# Reshaping a nanobody against a CRM domain protein

The starting design is a 122-residue nanobody set against a CRM domain-containing protein from Thermofilaceae. All structures here, and every gain, loss or tie, are computed estimates rather than measurements.

Target sequence: MRGGSRLRKLLRLPQGFITARTTSQTMSSSVFQRKDVPVVNVGKKGLDEGVIEEINNILESRGIVKVKLLKNFRETYGLSPEEVAVIISQRLGAEILGVRGFVIAFRKRRAA

Starting nanobody: QVQLVESGGGLVQAGASLRLSCAASGSISSSIFKRMGWYRQAPGKQRELVAAINLGSGYTNYADSVKGRFTISRDRAKNMVYLQMNSLKPEDTAVYYCNFLEYVNYRLVHSWGQGTQVTVSS

The two are predicted to dock like this:
């Protein structure tokens, strides 16, 4: 049974994206256990400019961030964590480390 | 604004098939995220997601009640989606709404069609 490939399929966007599952699974497990990684909560306002700027600022200053999708976000927009991860990754050029429940972890990618 | 045009609804007997179509047109952005799909609403019930497909990646999502019976597909070039509904049951009776979801100017924006009636008689 091969039901666990949703994130990989979404991550196979245009050339230049590498699935991070194999390598990033080890890194993302560590990230979800760490309490020192900043968390940005995403609610009913969605992925507005303020939220995107906050995520980006943390990535620039700390290199790593968790994004938590609150219940009111999920009810308002009906997006999966994997879909949100793709939106944020493409908007900011961030590397997706993984998804655990409704929390997505990102790492700063070197920008061109 | 995205304009959505549905077609393909009708009255059928249980066990039959229908194919719904939806075309998106108008001011379609170059947004990095575009999803089309179908929601349905039966009398006295809340609107529920039936099926959705990401226009870029092809990733699909289905309600549990329709898995194995309904198939969503896309024509990426035309911003069209199709819902093949097989083995229809009376509980599939509802107004089916085409939906377009995109991320534009830091906003998640839903657009909706006018709906098409699907009625499944026993």
């Amino acid at each position: 049974m091969r039901g666990g490939s949703r994130l990989r399929k979404l991550l196979r966007l245009p050339q230049g994206f590498i699935t991070a599952r194999t390598t990033s699974q080890t890194m993302s497990s560590s990230v979800f256990q760490r309490k020192d990684v900043p968390v940005v909560n995403v609610g009913k306002k969605g992925l507005d400019e303020g939220v995107i700027e906050e995520i980006n600022n943390i990535l620039e200053s700390r290199g790593i961030v968790k994004v938590k999708l609150l219940k009111n976000f999920r009810e308002t927009y009906g997006l999966s964590p994997e879909e949100v991860a793709v939106i944020i990754s493409q908007r900011l050029g961030a590397e997706i480390l993984g998804v655990r429940g409704f929390v997505i972890a990102f790492r700063k990618r070197r920008a061109a | 604004q995205v304009q959505l045009v549905e077609s393909g609804g009708g009255l059928v007997q249980a066990g039959a098939s229908l194919r719904l179509s939806c075309a998106a047109s108008g001011s379609i952005s170059s947004s990095i995220f575009k999803r089309m799909g179908w929601y349905r609403q039966a009398p006295g019930k809340q609107r529920e997601l039936v099926a959705a497909i990401n226009l870029g990646s092809g990733y699909t999502n289905y309600a549990d009640s329709v898995k194995g019976r309904f198939t969503i597909s896309r024509d990426r070039a035309k911003n069209m989606v199709y819902l093949q509904m097989n083995s229809l049951k009376p509980e599939d009776t509802a107004v089916y709404y085409c939906n377009f979801l995109e991320y534009v100017n830091y906003r998640l924006v839903h657009s909706w069609g006018q709906g098409t009636q699907v009625t499944v008689s026993s």

Numbering runs sequentially along each chain, without an antibody scheme, and residues belong to the binder unless marked as the target's. CDR3 lays Leu101, Tyr103, Tyr106 and Leu108 across a largely hydrophobic surface around target Leu47, Ile52, Leu79 and Ile87. CDR1 adds Ile32, Phe33 and Arg35, while Tyr59 in CDR2 reaches the target's N-terminal segment. Each round modifies the best design so far, the template.

## Round 1

S57F replaces a CDR2 serine that grazes target Leu10 and Leu13, and L108P a leucine resting on target Leu47, Phe73, Tyr77 and Leu79. Together they make predicted binding much weaker. No reliable pose emerges. Proline may disrupt CDR3 packing, but neither change is isolated.

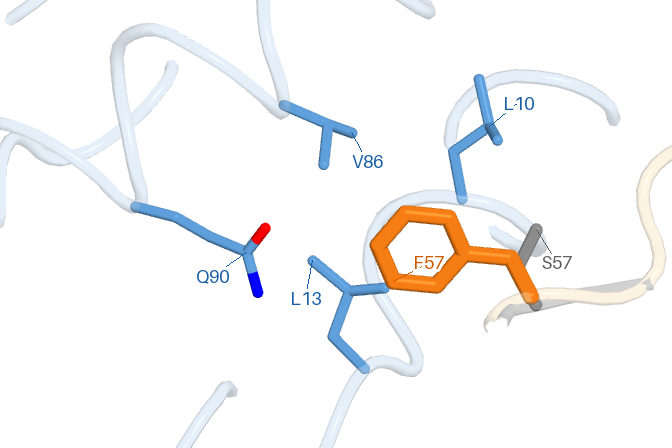
S57F laid onto the earlier pose near target Leu10, Leu13, Val86 and Gln90, with the old side chain gray, the new orange and the target blue. Only one of the repeated predictions is pictured each time, with dashes for its possible hydrogen bonds; the description keeps to bonds found in a majority of the models.

## Round 2

F33G removes a ring touching target Leu79, Glu83 and Ile87, and R35G a side chain hydrogen-bonded to the target Gly78 backbone. This variant is predicted to be a far weaker binder than the template. It cannot be placed confidently, plausibly because glycines both remove contacts and loosen CDR1.

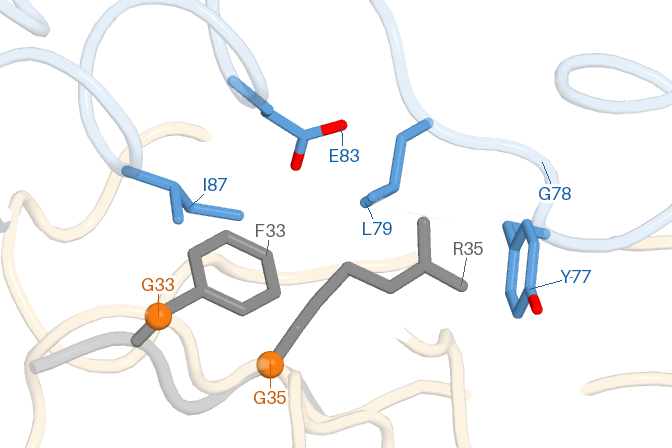
F33G and R35G laid onto the earlier pose, near target Gly78, Leu79, Glu83 and Ile87.

## Round 3

Y106G removes a tyrosine that lies against target Asp48, Glu49, Ile52 and Arg91, hydrogen-bonding to the last. Computed affinity decreases relative to the template. The pose becomes uncertain, suggesting that side-chain bulk here helps seat CDR3.

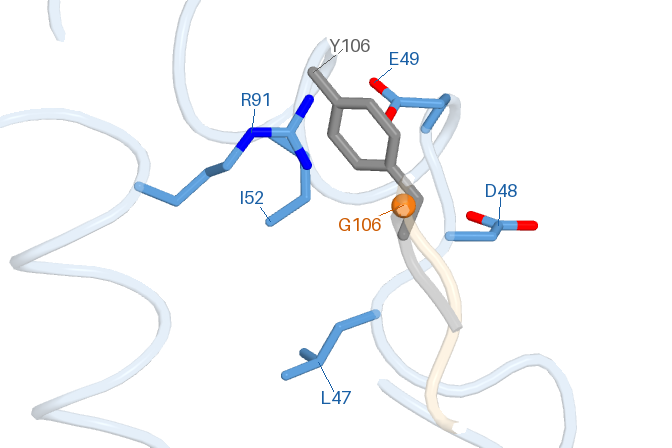
Y106G beside target Asp48, Glu49, Ile52 and Arg91.

## Round 4

F33Y adds a hydroxyl to the ring on target Ile87, and Y106S shortens the residue on target Arg91. Y103V replaces a tyrosine that touches target Leu47 and Ile87 and hydrogen-bonds to that leucine's backbone. The modelled interface is much worse than the template's. With no dependable pose, I can only suspect the loss of both CDR3 rings.

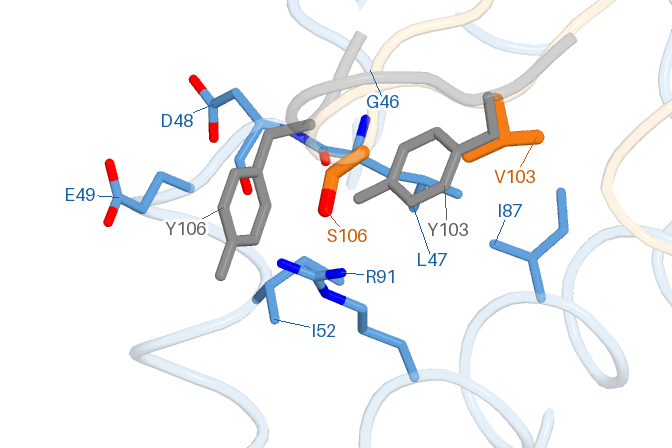
Y106S and Y103V laid onto the earlier pose, near target Leu47, Ile87 and Arg91.

## Round 5

R35H exchanges the arginine bonded to target Gly78, and L108W enlarges the leucine against target Phe73 and Tyr77. The pair is expected to make a far looser binder. No clear placement results; histidine may be too short, tryptophan too bulky, or both.

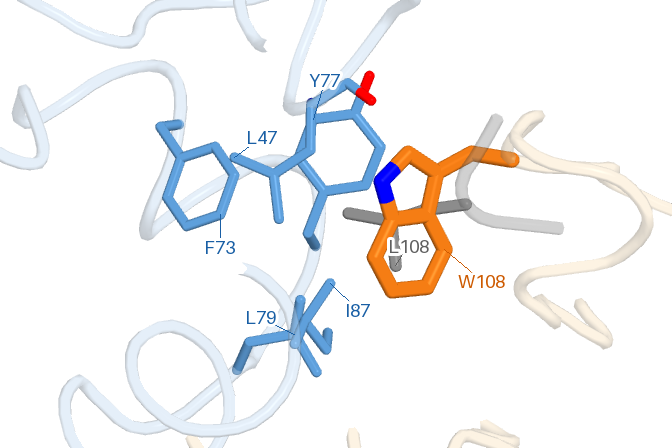
L108W among target Leu47, Phe73, Tyr77 and Leu79.

## Round 6

The change is I32L, at a residue leaning on target Gln90 and Arg91. The predicted hold is about the same, and the template keeps isoleucine. Leucine retains only target Gln90, so the other contact probably matters little.

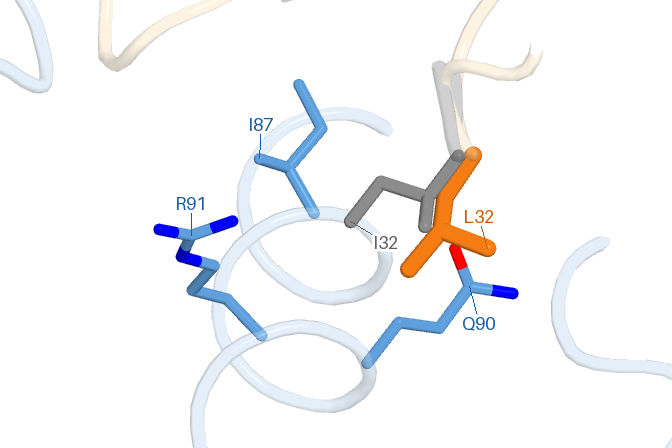
I32L beside target Ile87, Gln90 and Arg91.

## Round 7

I32H replaces that same isoleucine, while R35S shortens the arginine reaching target Gly78. They make modelled binding much weaker. The complex is poorly defined, and serine probably cannot span the distance that arginine does.

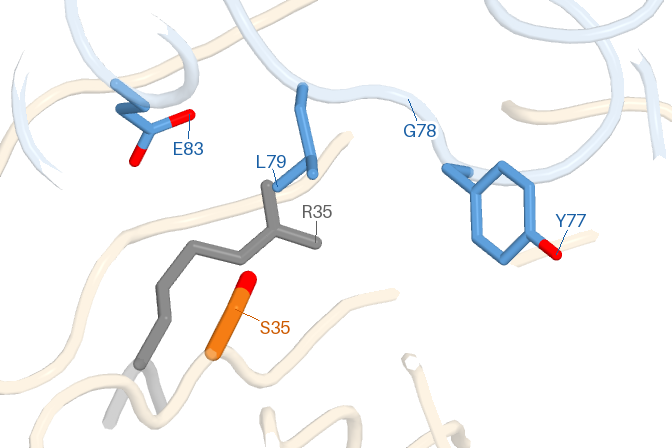
R35S near target Tyr77, Gly78, Leu79 and Glu83.

## Round 8

R35H now comes alone, again replacing the hydrogen-bond donor to target Gly78. The variant is a far weaker binder than the template in the prediction. This single change leaves no trustworthy pose, which suggests a need for length, positive charge or both. It also means round 5 says little about tryptophan.

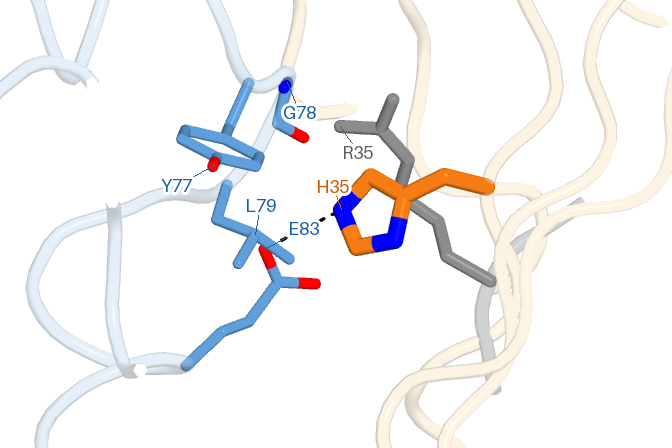
R35H near target Tyr77, Gly78, Leu79 and Glu83.

## Round 9

F33M replaces the ring on target Ile87, and Y103F takes the hydroxyl from the tyrosine bonded to target Leu47. Y59I replaces a tyrosine that touches target Leu10 and hydrogen-bonds to target Arg6. Predicted affinity falls sharply. Lost hydrogen bonds could contribute, but the geometry is uncertain and the changes inseparable.

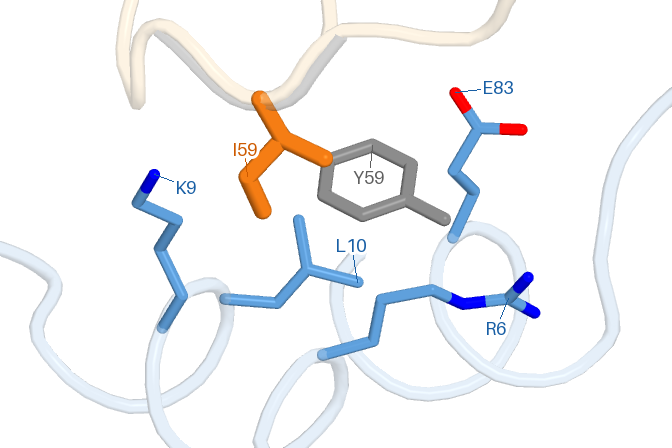
Y59I laid onto the earlier pose, near target Arg6, Lys9, Leu10 and Glu83.

## Round 10

R35K swaps the arginine at target Gly78 for another cation, and H110Q replaces a CDR3 histidine that only brushes target Thr76 and Tyr77. The computed interface is better than the template's, and both changes carry forward.

Lys35 lies against target Glu83 and forms a salt bridge with it. Gln110 hydrogen-bonds to the target Thr76 backbone and rests on target Tyr77. Either could account for the gain. Unlike histidine, serine or glycine, lysine preserves a long, positively charged side chain at position 35.

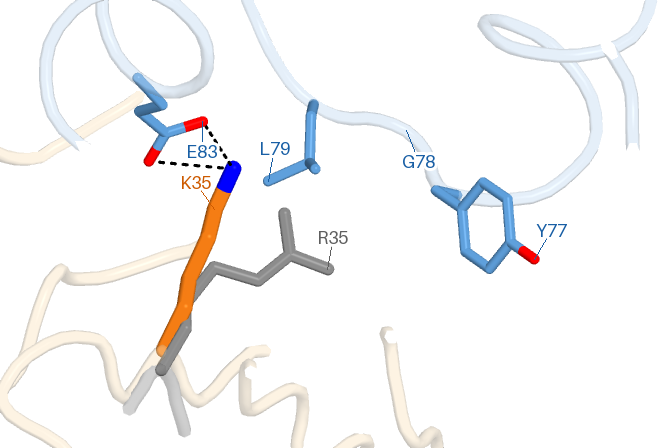
R35K near target Tyr77, Gly78, Leu79 and Glu83.

## Round 11

S30D puts a carboxylate on a CDR1 position with no persistent target contact. It is predicted to make a tighter binder, and joins the template.

Asp30 has no lasting contact either, but the pose shifts. Framework Tyr39 gains a hydrogen bond to the target Tyr77 backbone, and Tyr103 reaches target Arg91. Meanwhile Phe33 leaves target Leu79 and Glu83, and Leu108 leaves target Leu47. The effect seems indirect, and the contacts do not show how aspartate causes it.

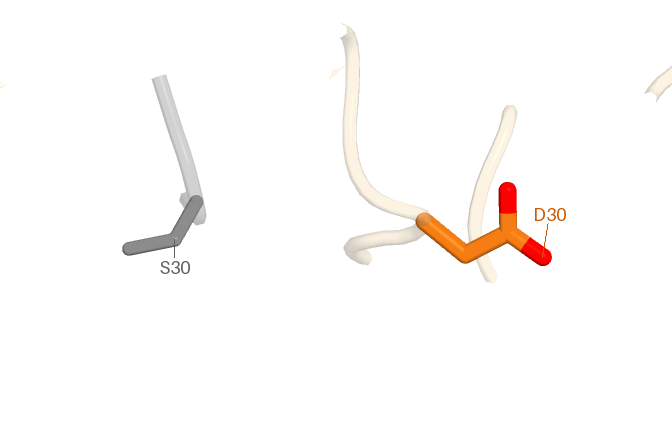
S30D with the old binder laid onto the new pose, and no target residue close enough to draw.

## Round 12

Here I32F enlarges the residue on target Gln90, N54V replaces a CDR2 asparagine hydrogen-bonded to target Glu83, and Y103D replaces the ring spanning target Leu47, Ile87 and Arg91. The modelled hold is far looser.

In a shifted pose, Phe32 covers target Val86, Ile87 and Gln90, and Asp103 forms a salt bridge with target Arg91. However, Val54 loses the hydrogen bond, position 103 gives up target Leu47 and Ile87, and Tyr106 leaves target Asp48, Glu49 and Ile52. The new contacts apparently cannot repay those losses.

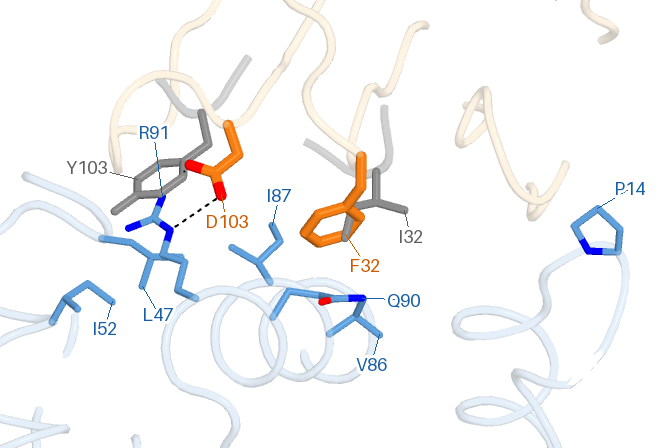
I32F and Y103D among target Leu47, Val86, Ile87, Gln90 and Arg91.

## Round 13

F33Y alters the ring now on target Ile87 and Gln90, S57G a serine skimming target Arg12, and Y106L the tyrosine over target Asp48, Glu49, Ile52 and Arg91. They make predicted binding stronger, and all three enter the template.

Tyr33 keeps target Ile87, Gly57 has no stable partner, and Leu106 keeps target Asp48, Glu49 and Arg91. These reduced contacts do not explain the gain, although leucine plausibly supplies bulk that glycine and serine lack at position 106.

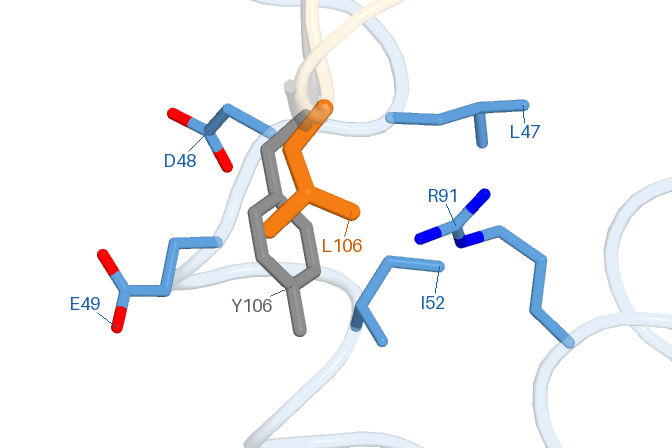
Y106L beside target Asp48, Glu49, Ile52 and Arg91.

## Round 14

K35T replaces the lysine that now engages both target Glu83 and the target Gly78 backbone, and Y103I the tyrosine bonded to target Leu47. This variant is expected to bind far more weakly than the template. No convincing pose remains; both short, branched replacements probably fail to reproduce the polar contacts.

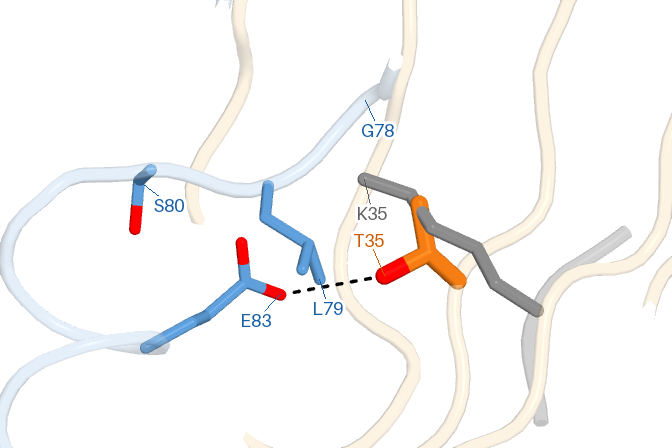
K35T near target Gly78, Leu79, Ser80 and Glu83.

## Round 15

G57A adds a methyl at a position without steady contacts, Y59D replaces a ring now against target Ser80 and Glu83, and L108P the leucine on target Phe73, Tyr77 and Leu79. Computed affinity drops steeply. The placement is unresolved. Aspartate may repel target Glu83, and proline is again a suspect.

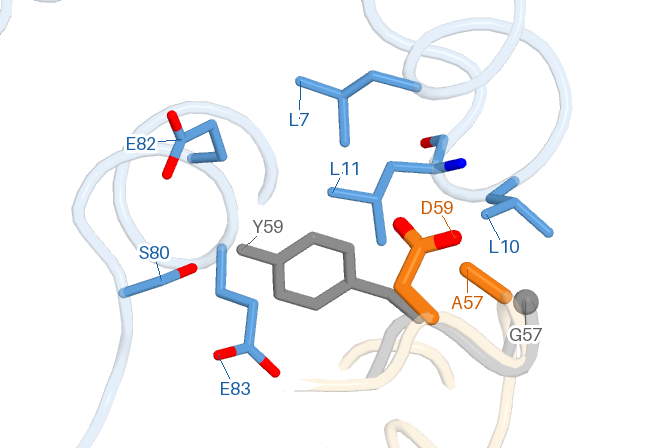
Y59D and G57A laid onto the earlier pose, near target Leu10, Ser80, Glu82 and Glu83.

## Round 16

L101I moves the branch point of a side chain nestled against target Tyr77 and Leu79. The predicted interface is much worse than the template's. Ile101 keeps both partners, while Tyr59 leaves target Ser80 and Glu83 and Ile32 picks up target Leu13. Branching near the backbone may disturb the binder's seating, but the local contacts do not explain so large a loss.

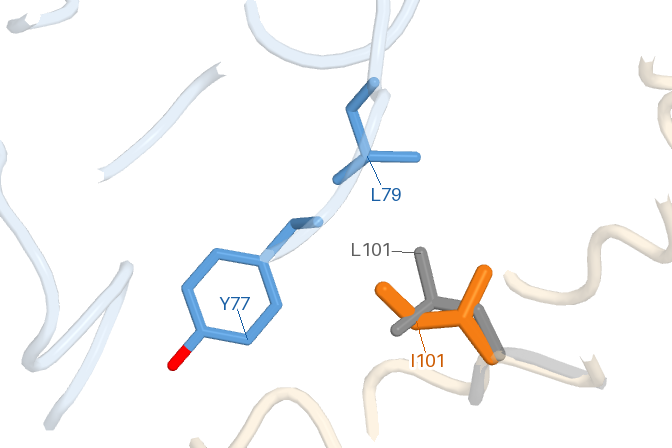
L101I against target Tyr77 and Leu79.

## Round 17

L108I makes the same swap at the leucine on target Phe73, Tyr77 and Leu79. It is predicted to give a looser binder, so leucine stays. Ile108 holds both aromatic partners but loses target Leu79, suggesting that shape matters as well as hydrophobicity.

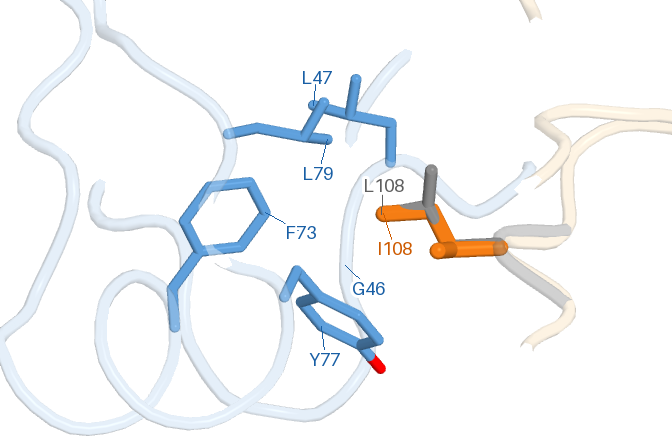
L108I among target Leu47, Phe73, Tyr77 and Leu79.

## The final design and what the target wants

The best design is the round 13 template, carrying S30D, F33Y, R35K, S57G, Y106L and H110Q. Its interface is confidently modelled and predicted to be far better than the starting one.

Final sequence: QVQLVESGGGLVQAGASLRLSCAASGSISDSIYKKMGWYRQAPGKQRELVAAINLGGGYTNYADSVKGRFTISRDRAKNMVYLQMNSLKPEDTAVYYCNFLEYVNLRLVQSWGQGTQVTVSS

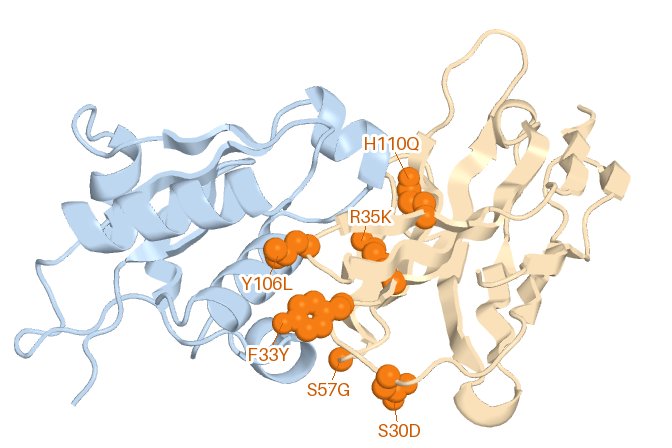
The final complex, target pale blue and binder pale orange, with side chains that differ from the start as orange spheres.

The predictions favor a hydrophobic CDR3 core edged by polar contacts. Leucines at 101 and 108 fit target Tyr77 and Leu79, and Tyr103 links target Leu47, Ile87 and Arg91, though its replacements all come with other changes. Position 106 appears to need bulk but no ring. The best design keeps an aromatic at 33 on target Ile87, while 32 accepts isoleucine or leucine.

Around that core, the models favor a long cation at 35, facing target Gly78 and Glu83. Asn54 and Tyr59 also meet that glutamate, Tyr39 and Gln110 bond to the target backbone, and Asp30 seems to help indirectly. The clearest things to avoid are histidine at 35, glycine at 106 and isoleucine at 101 or 108. Combinations that put small residues at 35, proline at 108 or a substitute for Tyr103 are also predicted to bind much more weakly.